The target was UDP-2,4-diacetamido-2,4,6-trideoxy-beta-L-altropyranose hydrolase from Arcobacteraceae, possibly a single domain of it.

Target sequence: MKKILFRCDSSSTIGLGHVKRCLVLAKRLEEQNKDLHIAFSTLDLKGNINQEILKNGFVIYFLKDTNVNFLNDILKKQGIDFLIIDSYDIDDVFEKNIK

Starting nanobody, numbered sequentially along the chain: EVQLVESGGGLVQAGGSLGLSCSASGLTLPAIRMGWYRQAPGKQREFVARITISGSTIYADTVKGRFTISRDNAKNTVYLQMNSLKPEDTAVYYCSSLVSADDEYWGQGTLVTVSS

This is the structural model for those sequences.
């Protein structure tokens, strides 16, 4: 079973597009391969749509802040195979095969 | 304590129908996803169907068009309507409930036997 983690945020200031794009991709991947384990890692910011992530059936690993060590701990502890980043702090969508 | 209890299993003739239900108690948060898995004798457990809290569904290819999953969020209950049953659908059916990251709960299973 492959484990995929989406890293994206939403808020009243960041907007909703990052999470919405990630949800479209996550749903498409889940339909193509039903053995995927898909999760999200997000900040809990004011005006977010994190509830939409949960409503679509994906679990969230909440981050305290943007310190990369929190994300790296999740990647290692959960055995994440692929990281997909769509974040305001990173200019482009970033995909990384993590083994 | 979270408990999942399946019911509705039994013996049914090929071509027949059977409805399963699974009630979840003790949940502190609504399950974001509930589902059904099955295990036939001598085989690995396999995915059957799952449904999100918003009602979106996914089915295994082997049951698509014959099985329908639904849920009642107020009752924390998930249902599996099985139509056009085949002998190869014979298995112990397990329900599952995913509440949060890594918090997945399982029932003890209900046996479905489809006779030819």
């Amino acid at each position: 079973m492959k484990k995929i983690l989406f890293r994206c945020d939403s808020s009243s200031t960041i907007g909703l597009g990052h999470v919405k794009r990630c949800l479209v991709l996550a749903k498409r991947l889940e339909e193509q391969n039903k053995d995927l384990h898909i999760a999200f890692s997000t900040l809990d910011l004011k005006g977010n749509i994190n509830q939409e992530i949960l409503k679509n059936g994906f679990v969230i690993y909440f981050l305290k802040d943007t310190n990369v060590n929190f994300l790296n701990d999740i990647l290692k502890k959960q055995g994440i195979d692929f990281l997909i980043i769509d974040s305001y702090d990173i200019d482009d969508v970033f995909e990384k095969n993590i083994k | 304590e979270v408990q999942l209890v399946e019911s509705g299993g039994g013996l049914v003739q090929a071509g027949g129908s059977l409805g399963l239900s699974c009630s979840a108690s003790g949940l502190t948060l609504p399950a974001i996803r509930m589902g059904w898995y099955r295990q036939a004798p001598g085989k690995q457990r396999e995915f059957v169907a799952r449904i999100t809290i918003s009602g979106s569904t996914i089915y295994a290819d082997t049951v698509k068009g014959r099985f329908t999953i639904s849920r009642d969020n107020a009752k924390n209950t998930v249902y599996l309507q099985m139509n056009s049953l085949k002998p190869e659908d014979t298995a112990v059916y397990y329900c599952s409930s995913l509440v949060s990251a890594d918090d997945e709960y399982w029932g003890q299973g209900t046996l479905v036997t489809v006779s030819s």

Every structure and effect described here was computed, and none rests on a binding measurement.

The first candidate combined R33M in CDR1 with Y59Q in CDR2. The binder's Arg33 had formed a salt bridge with the target's Glu30, while its Tyr59 only grazed the target's Lys34. The pair was predicted to be damaging, and the starting design remained the parent. No reliable pose emerged. Methionine cannot pair with a carboxylate, which made the lost bridge a plausible cause, although Y59Q may have contributed.

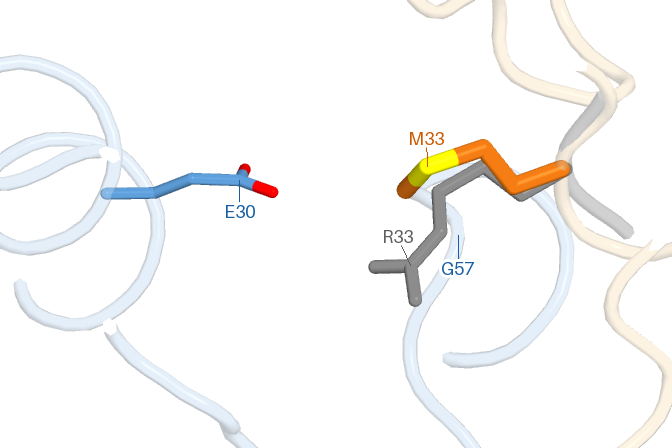
R33M near target Glu30 and Gly57, overlaid on the parent's pose, with the old side chain gray, the new one orange and target residues blue. Here and below, any dashes link polar atoms that lie close in one sampled model; the text follows the consensus of the predictions, so the two can differ.

S54G removed a CDR2 side chain. The binder's Ser54 had rested against the target's Lys55 and hydrogen-bonded to its backbone. The mutation was predicted to be tolerated, but was not kept. Gly54 made a backbone-to-backbone hydrogen bond with Lys55, suggesting that the main chain could hold this contact unaided.

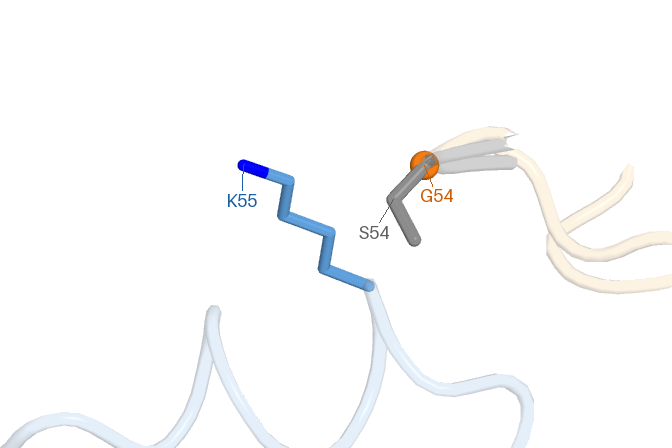
S54G beside target Lys55.

Y59G came with A101I in CDR3. The binder's Tyr59 had brushed the target's Lys34, and its Ala101 had packed on the target's Val59 and Tyr61. The modelled interface deteriorated, and both mutations were dropped. The candidate could not be placed with confidence. Isoleucine might have crowded the target's strand, or glycine might have loosened CDR2.

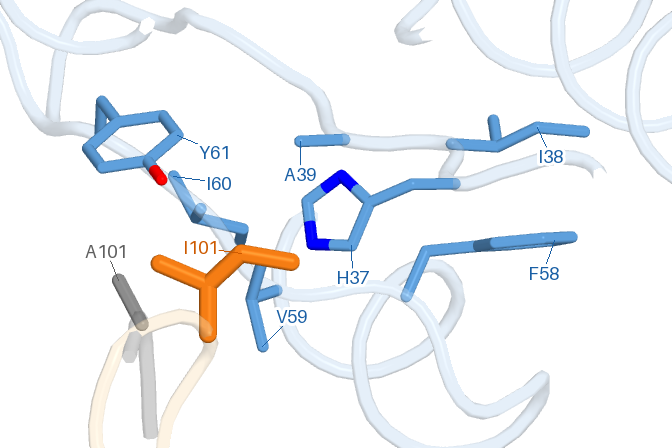
A101I overlaid on the parent's pose, among target residues including Val59, Ile60 and Tyr61.

R50L replaced the binder's Arg50, the CDR2 residue that shared the target's Glu30 with Arg33 through a salt bridge of its own. This candidate was a poorer predicted binder and was set aside. It had no dependable pose. Leucine is shorter and uncharged, and Arg33 alone apparently could not make up for the missing bridge.

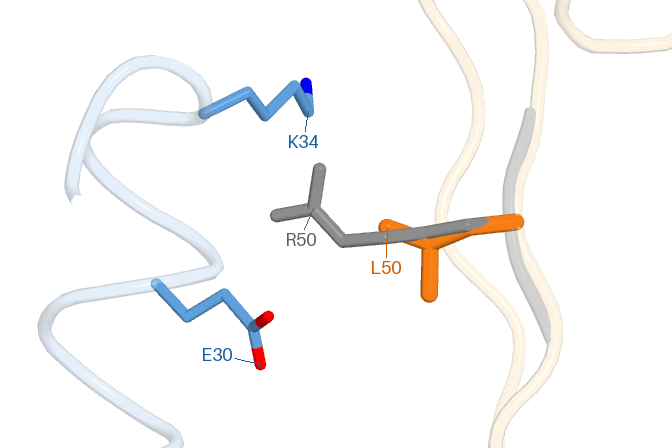
R50L overlaid on the parent's pose, near target Glu30 and Lys34.

R50Y and A101S changed the binder's Arg50 bridge to target Glu30 and its Ala101 contact with target Val59 and Tyr61. Together they were expected to hurt, so the parent stood. The binding mode became uncertain. As with leucine, losing the charge at position 50 could account for the result, leaving the effect of Ser101 unknown.

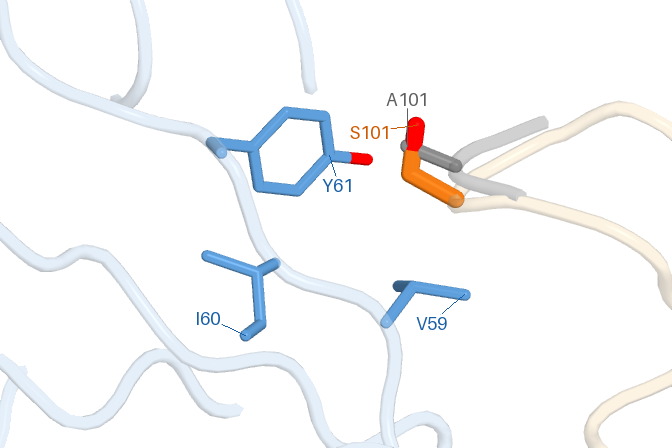
A101S overlaid on the parent's pose, beside target Val59, Ile60 and Tyr61.

T52V exchanged a hydroxyl for a methyl group in CDR2. The binder's Thr52 had hydrogen-bonded to the backbone of the target's Lys55 and packed on its Asn56 and Gly57. The mutation was predicted to be advantageous, and this candidate became the parent. Val52 kept the packing and gave up the hydrogen bond. A partly buried hydroxyl must repay the cost of shedding water, so a nonpolar group of the same shape may have suited the site better.

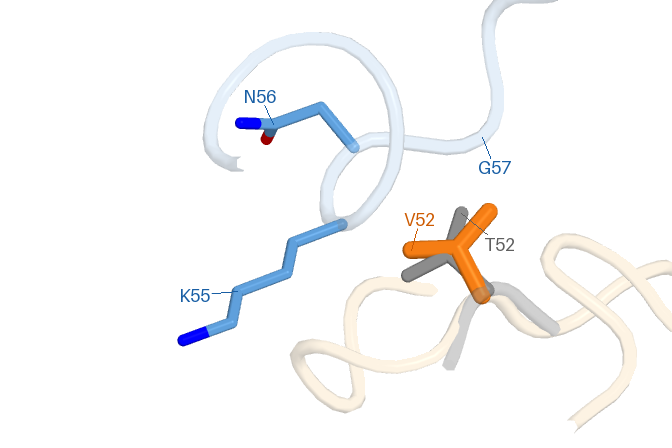
T52V against target Lys55, Asn56 and Gly57.

I32M altered the binder's Ile32 in CDR1, which in this parent lay against the target's Gly57 and Val59. The modelled interface deteriorated sharply, and isoleucine was retained. No convincing complex was found. Methionine is also hydrophobic, but longer and more flexible, so the site probably depended on isoleucine's compact, branched shape.

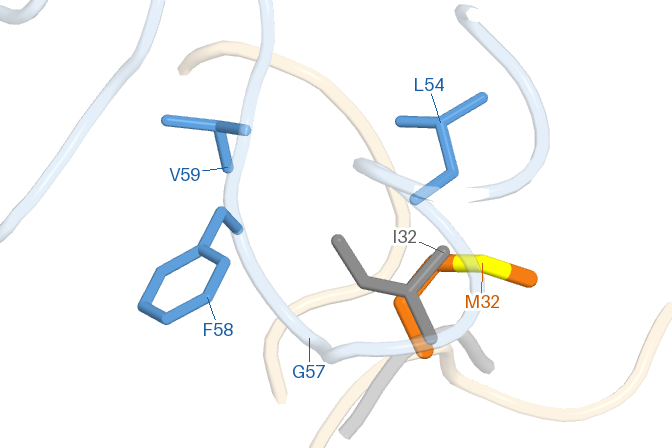
I32M with target Leu54, Gly57, Phe58 and Val59.

I32K was paired with S54G. The binder's Ile32 had packed on target Gly57 and Val59, and its Ser54 had made a main-chain hydrogen bond with target Lys55. The result was a far poorer predicted binder, which was discarded. Its pose was unresolved. Since S54G alone had been tolerated in the earlier parent, the likelier cause was a long, charged lysine on a nonpolar patch.

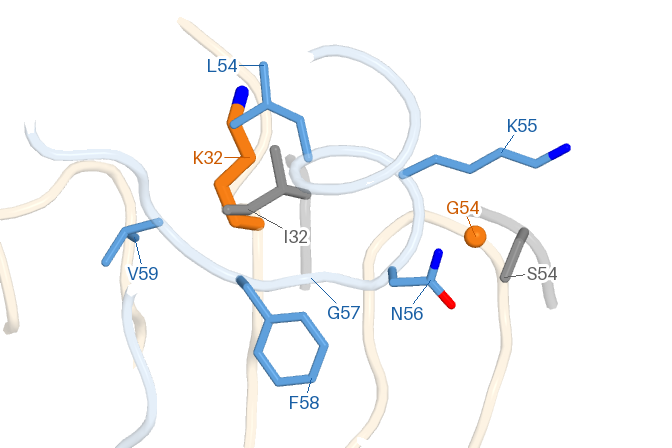
I32K and S54G along the target stretch from Leu54 to Val59.

R33S tested the binder's Arg33, the CDR1 partner of the target's Glu30, without a second mutation. It was predicted to be damaging and went no further. The model offered no trustworthy pose. Serine has neither the reach nor the charge for a salt bridge, and with the R50L result this suggested that Glu30 needed both arginines.

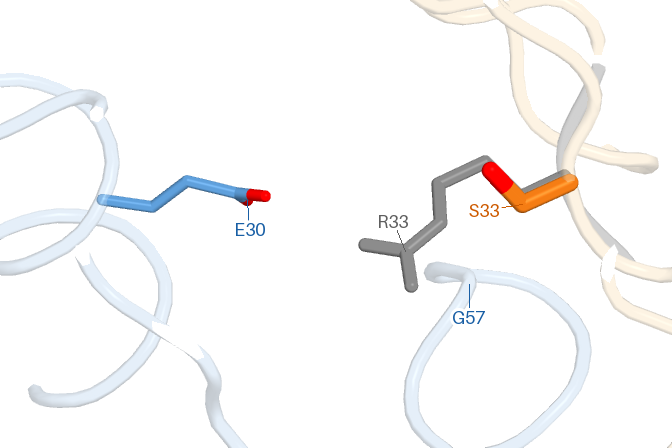
R33S near target Glu30 and Gly57.

I53V and I58V each trimmed a carbon from CDR2. The binder's Ile53 had packed on the target's Lys55, and its Ile58 on the target's Glu30 and Lys34. The trimming was expected to hurt, and neither valine was kept. The candidate lacked a well-defined pose. Shorter side chains may have left gaps against these long target residues, though the two positions could not be judged separately.

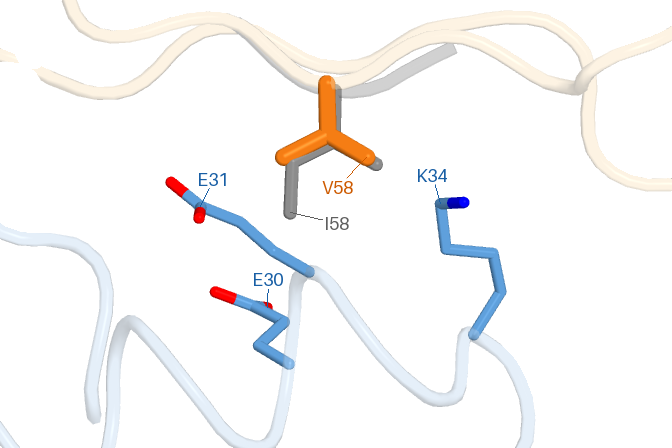
I58V facing target Glu30, Glu31 and Lys34.

L98W enlarged the binder's Leu98, a CDR3 residue that packed on the target's Val59. The mutation was predicted to be severely damaging, leaving the parent in place. No credible docking arrangement remained. The rigid indole was probably too bulky for the space beside Val59.

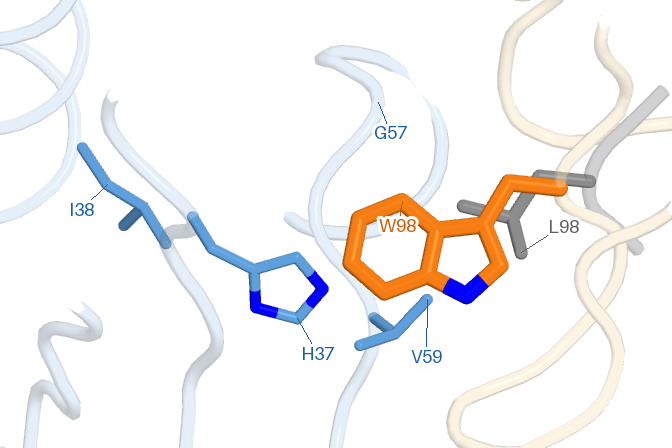
L98W with target His37, Ile38, Gly57 and Val59.

I58L moved the branch point of the binder's Ile58, which had lain against the target's Glu30 and Lys34. The modelled interface improved, and the mutation was carried into a new parent. Leu58 kept those contacts and also reached the target's Glu31. Charged side chains have nonpolar stems, and branching farther from the backbone seemed to let leucine cover them more fully with no added volume.

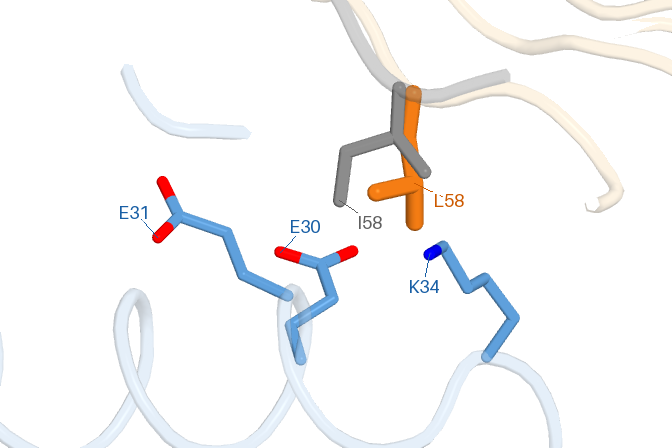
I58L against target Glu30, Glu31 and Lys34.

S100G affected the binder's Ser100 in CDR3, which had only skimmed the target's Val59. Predicted binding was essentially unchanged, and the parent was kept. Gly100 remained just as peripheral, while the binder's Ala101 lost its packing on Val59. Neither the serine side chain nor that particular alanine contact appeared to contribute much.

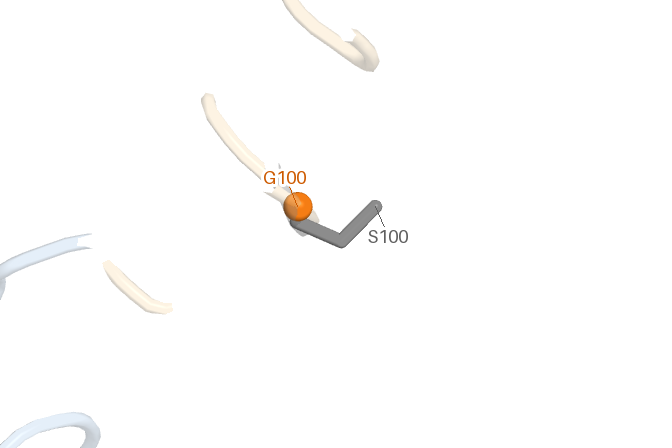
S100G, with no target residue close enough to be drawn.

L98E put a charge in place of the binder's Leu98, where it packed on the target's Val59. This was predicted to be tolerated, though it was not adopted. Glu98 still packed on Val59 and hydrogen-bonded to the target's His37, while the binder's Asp102 gained a hydrogen bond to the target's Gln78. These bonds may only have offset the cost of desolvating a carboxylate. Set beside the tryptophan result, size seemed to matter more here than polarity.

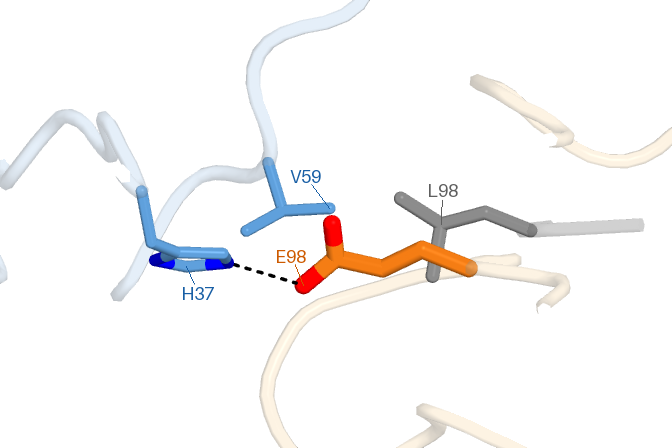
L98E with target His37 and Val59.

R50Q and A101W were introduced together. The binder's Arg50 had bridged to target Glu30, and its Ala101 had sat against target Val59 and Tyr61. The pair was expected to hurt badly and was rejected. No pose could be assigned confidently. Glutamine could not supply the lost charge, and because the decline exceeded that of R50L in an earlier parent, crowding by tryptophan may have added to it.

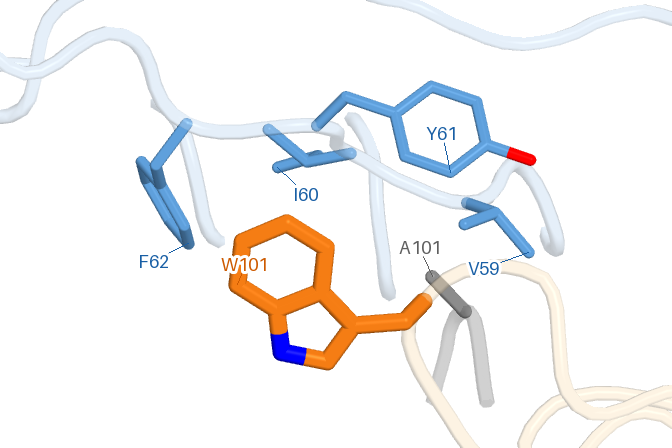
A101W beside target Val59, Ile60, Tyr61 and Phe62.

L58F placed an aromatic ring where the binder's Leu58 had covered the target's Glu30, Glu31 and Lys34. This made a much poorer predicted binder, so leucine stayed. The complex had no reliable geometry. A larger, flat ring probably could not fit where the aliphatic side chains had.

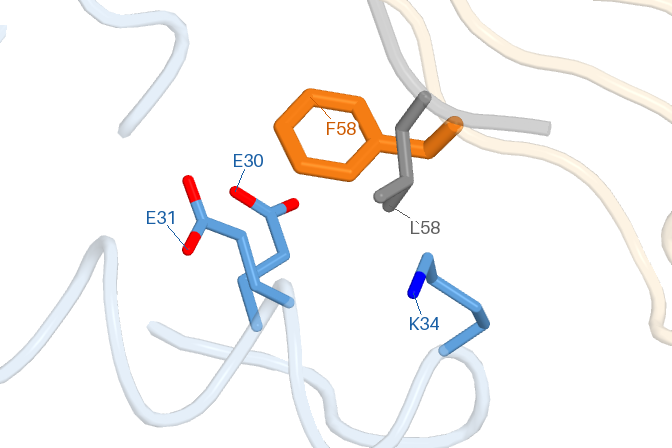
L58F facing target Glu30, Glu31 and Lys34.

I53L and S54N changed neighbors in CDR2. The binder's Ile53 and Ser54 had both packed on the target's Lys55, and Ser54 had also bonded to it backbone to backbone. The combination was predicted to be advantageous and became the parent. Leu53 and Asn54 now each packed on Lys55 and made a main-chain hydrogen bond with it, and Asn54 also hydrogen-bonded to the target's Asn56. The loops appeared to fit together more closely, but neither mutation could be credited alone.

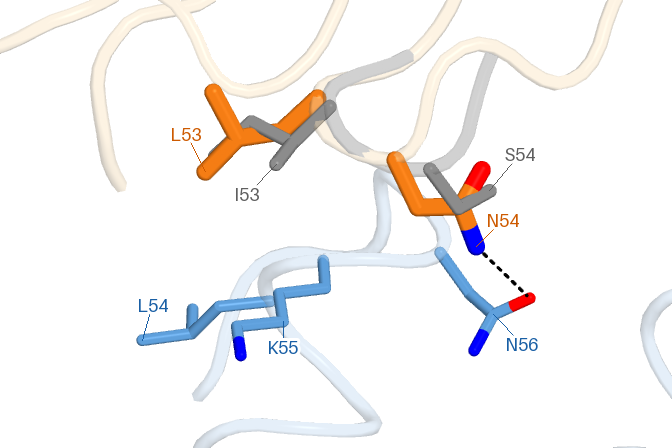
I53L and S54N beside target Leu54, Lys55 and Asn56.

I32T and L58R made hydrophobic positions polar. The binder's Ile32 had packed on target Leu54, Gly57, Phe58 and Val59, and its Leu58 on target Glu30, Glu31 and Lys34. The modelled interface deteriorated greatly, and the parent was unchanged. The pose was indeterminate. Threonine may have underfilled the nonpolar patch, while arginine, despite the nearby glutamates, may have been too long or repelled by Lys34. Either could have been responsible.

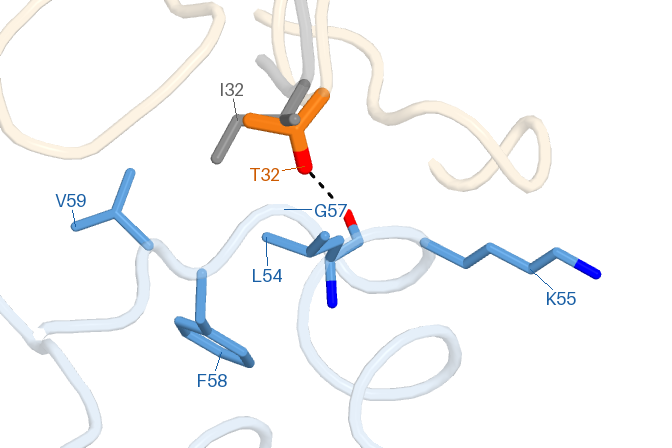
I32T with target Leu54, Lys55, Gly57, Phe58 and Val59.

N54S restored serine in CDR2, alongside A101P in CDR3. The binder's Asn54 had engaged target Lys55 and Asn56, and its Ala101 had packed on target Val59 and Tyr61. The pair was predicted to be tolerated but did not displace the parent. Ser54 kept the Lys55 contacts and lost the bond to Asn56, while Pro101 packed as alanine had. This hinted that the Asn56 bond was dispensable, unless proline compensated for its loss.

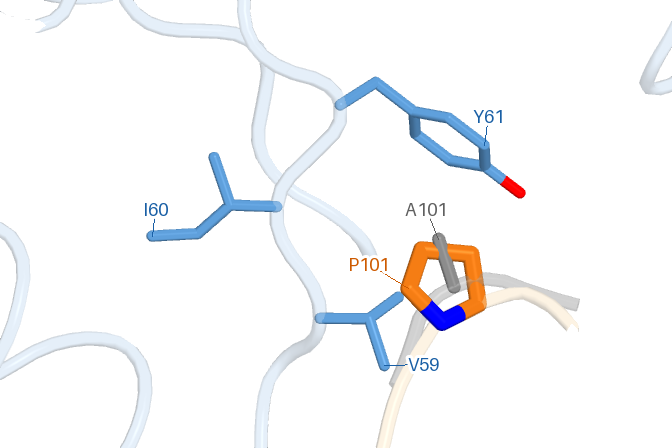
A101P against target Val59, Ile60 and Tyr61.

The best design overall carried T52V, I53L, S54N and I58L, all in CDR2. It was a far better predicted binder than the start, with a moderately confident modelled interface.

Final sequence: EVQLVESGGGLVQAGGSLGLSCSASGLTLPAIRMGWYRQAPGKQREFVARIVLNGSTLYADTVKGRFTISRDNAKNTVYLQMNSLKPEDTAVYYCSSLVSADDEYWGQGTLVTVSS

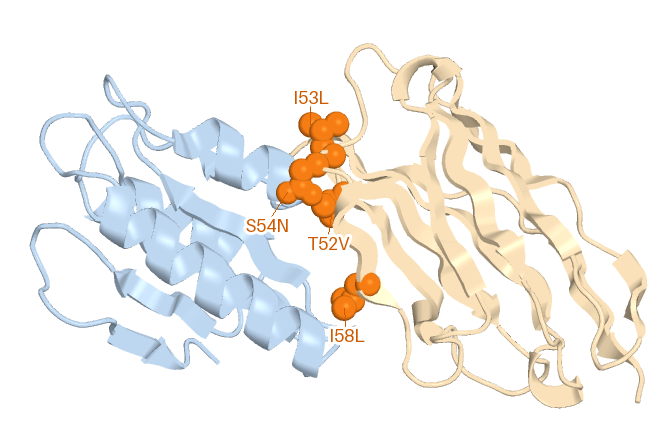
The whole final complex, with the target pale blue, the binder pale orange and the side chains that differ from the start as orange spheres.

For this target, the predictions favored keeping the binder's Arg33 and Arg50 in salt bridges with the target's Glu30, since every candidate that removed either declined. They also favored a compact, branched hydrophobe at binder position 32, where only isoleucine was supported, against target Leu54, Gly57, Phe58 and Val59. The binder's framework residues Phe47 and Asp61 met the target's Lys34 through packing and a salt bridge, but were never varied.

In the binder's CDR2, the modelled preference was for valine at 52 against target Asn56 and Gly57, leucine at 58 across target Glu30, Glu31 and Lys34, and Leu53 with Asn54 or possibly Ser54, bonding through the main chain to target Lys55. CDR3 looked more permissive around the target's Val59 and Tyr61, accepting leucine or glutamate at binder position 98, serine or glycine at 100 and, in one paired test, proline for alanine at 101. The predictions argued against neutralizing either arginine, putting long or polar side chains at 32, and adding aromatic bulk at 58, 98 and possibly 101.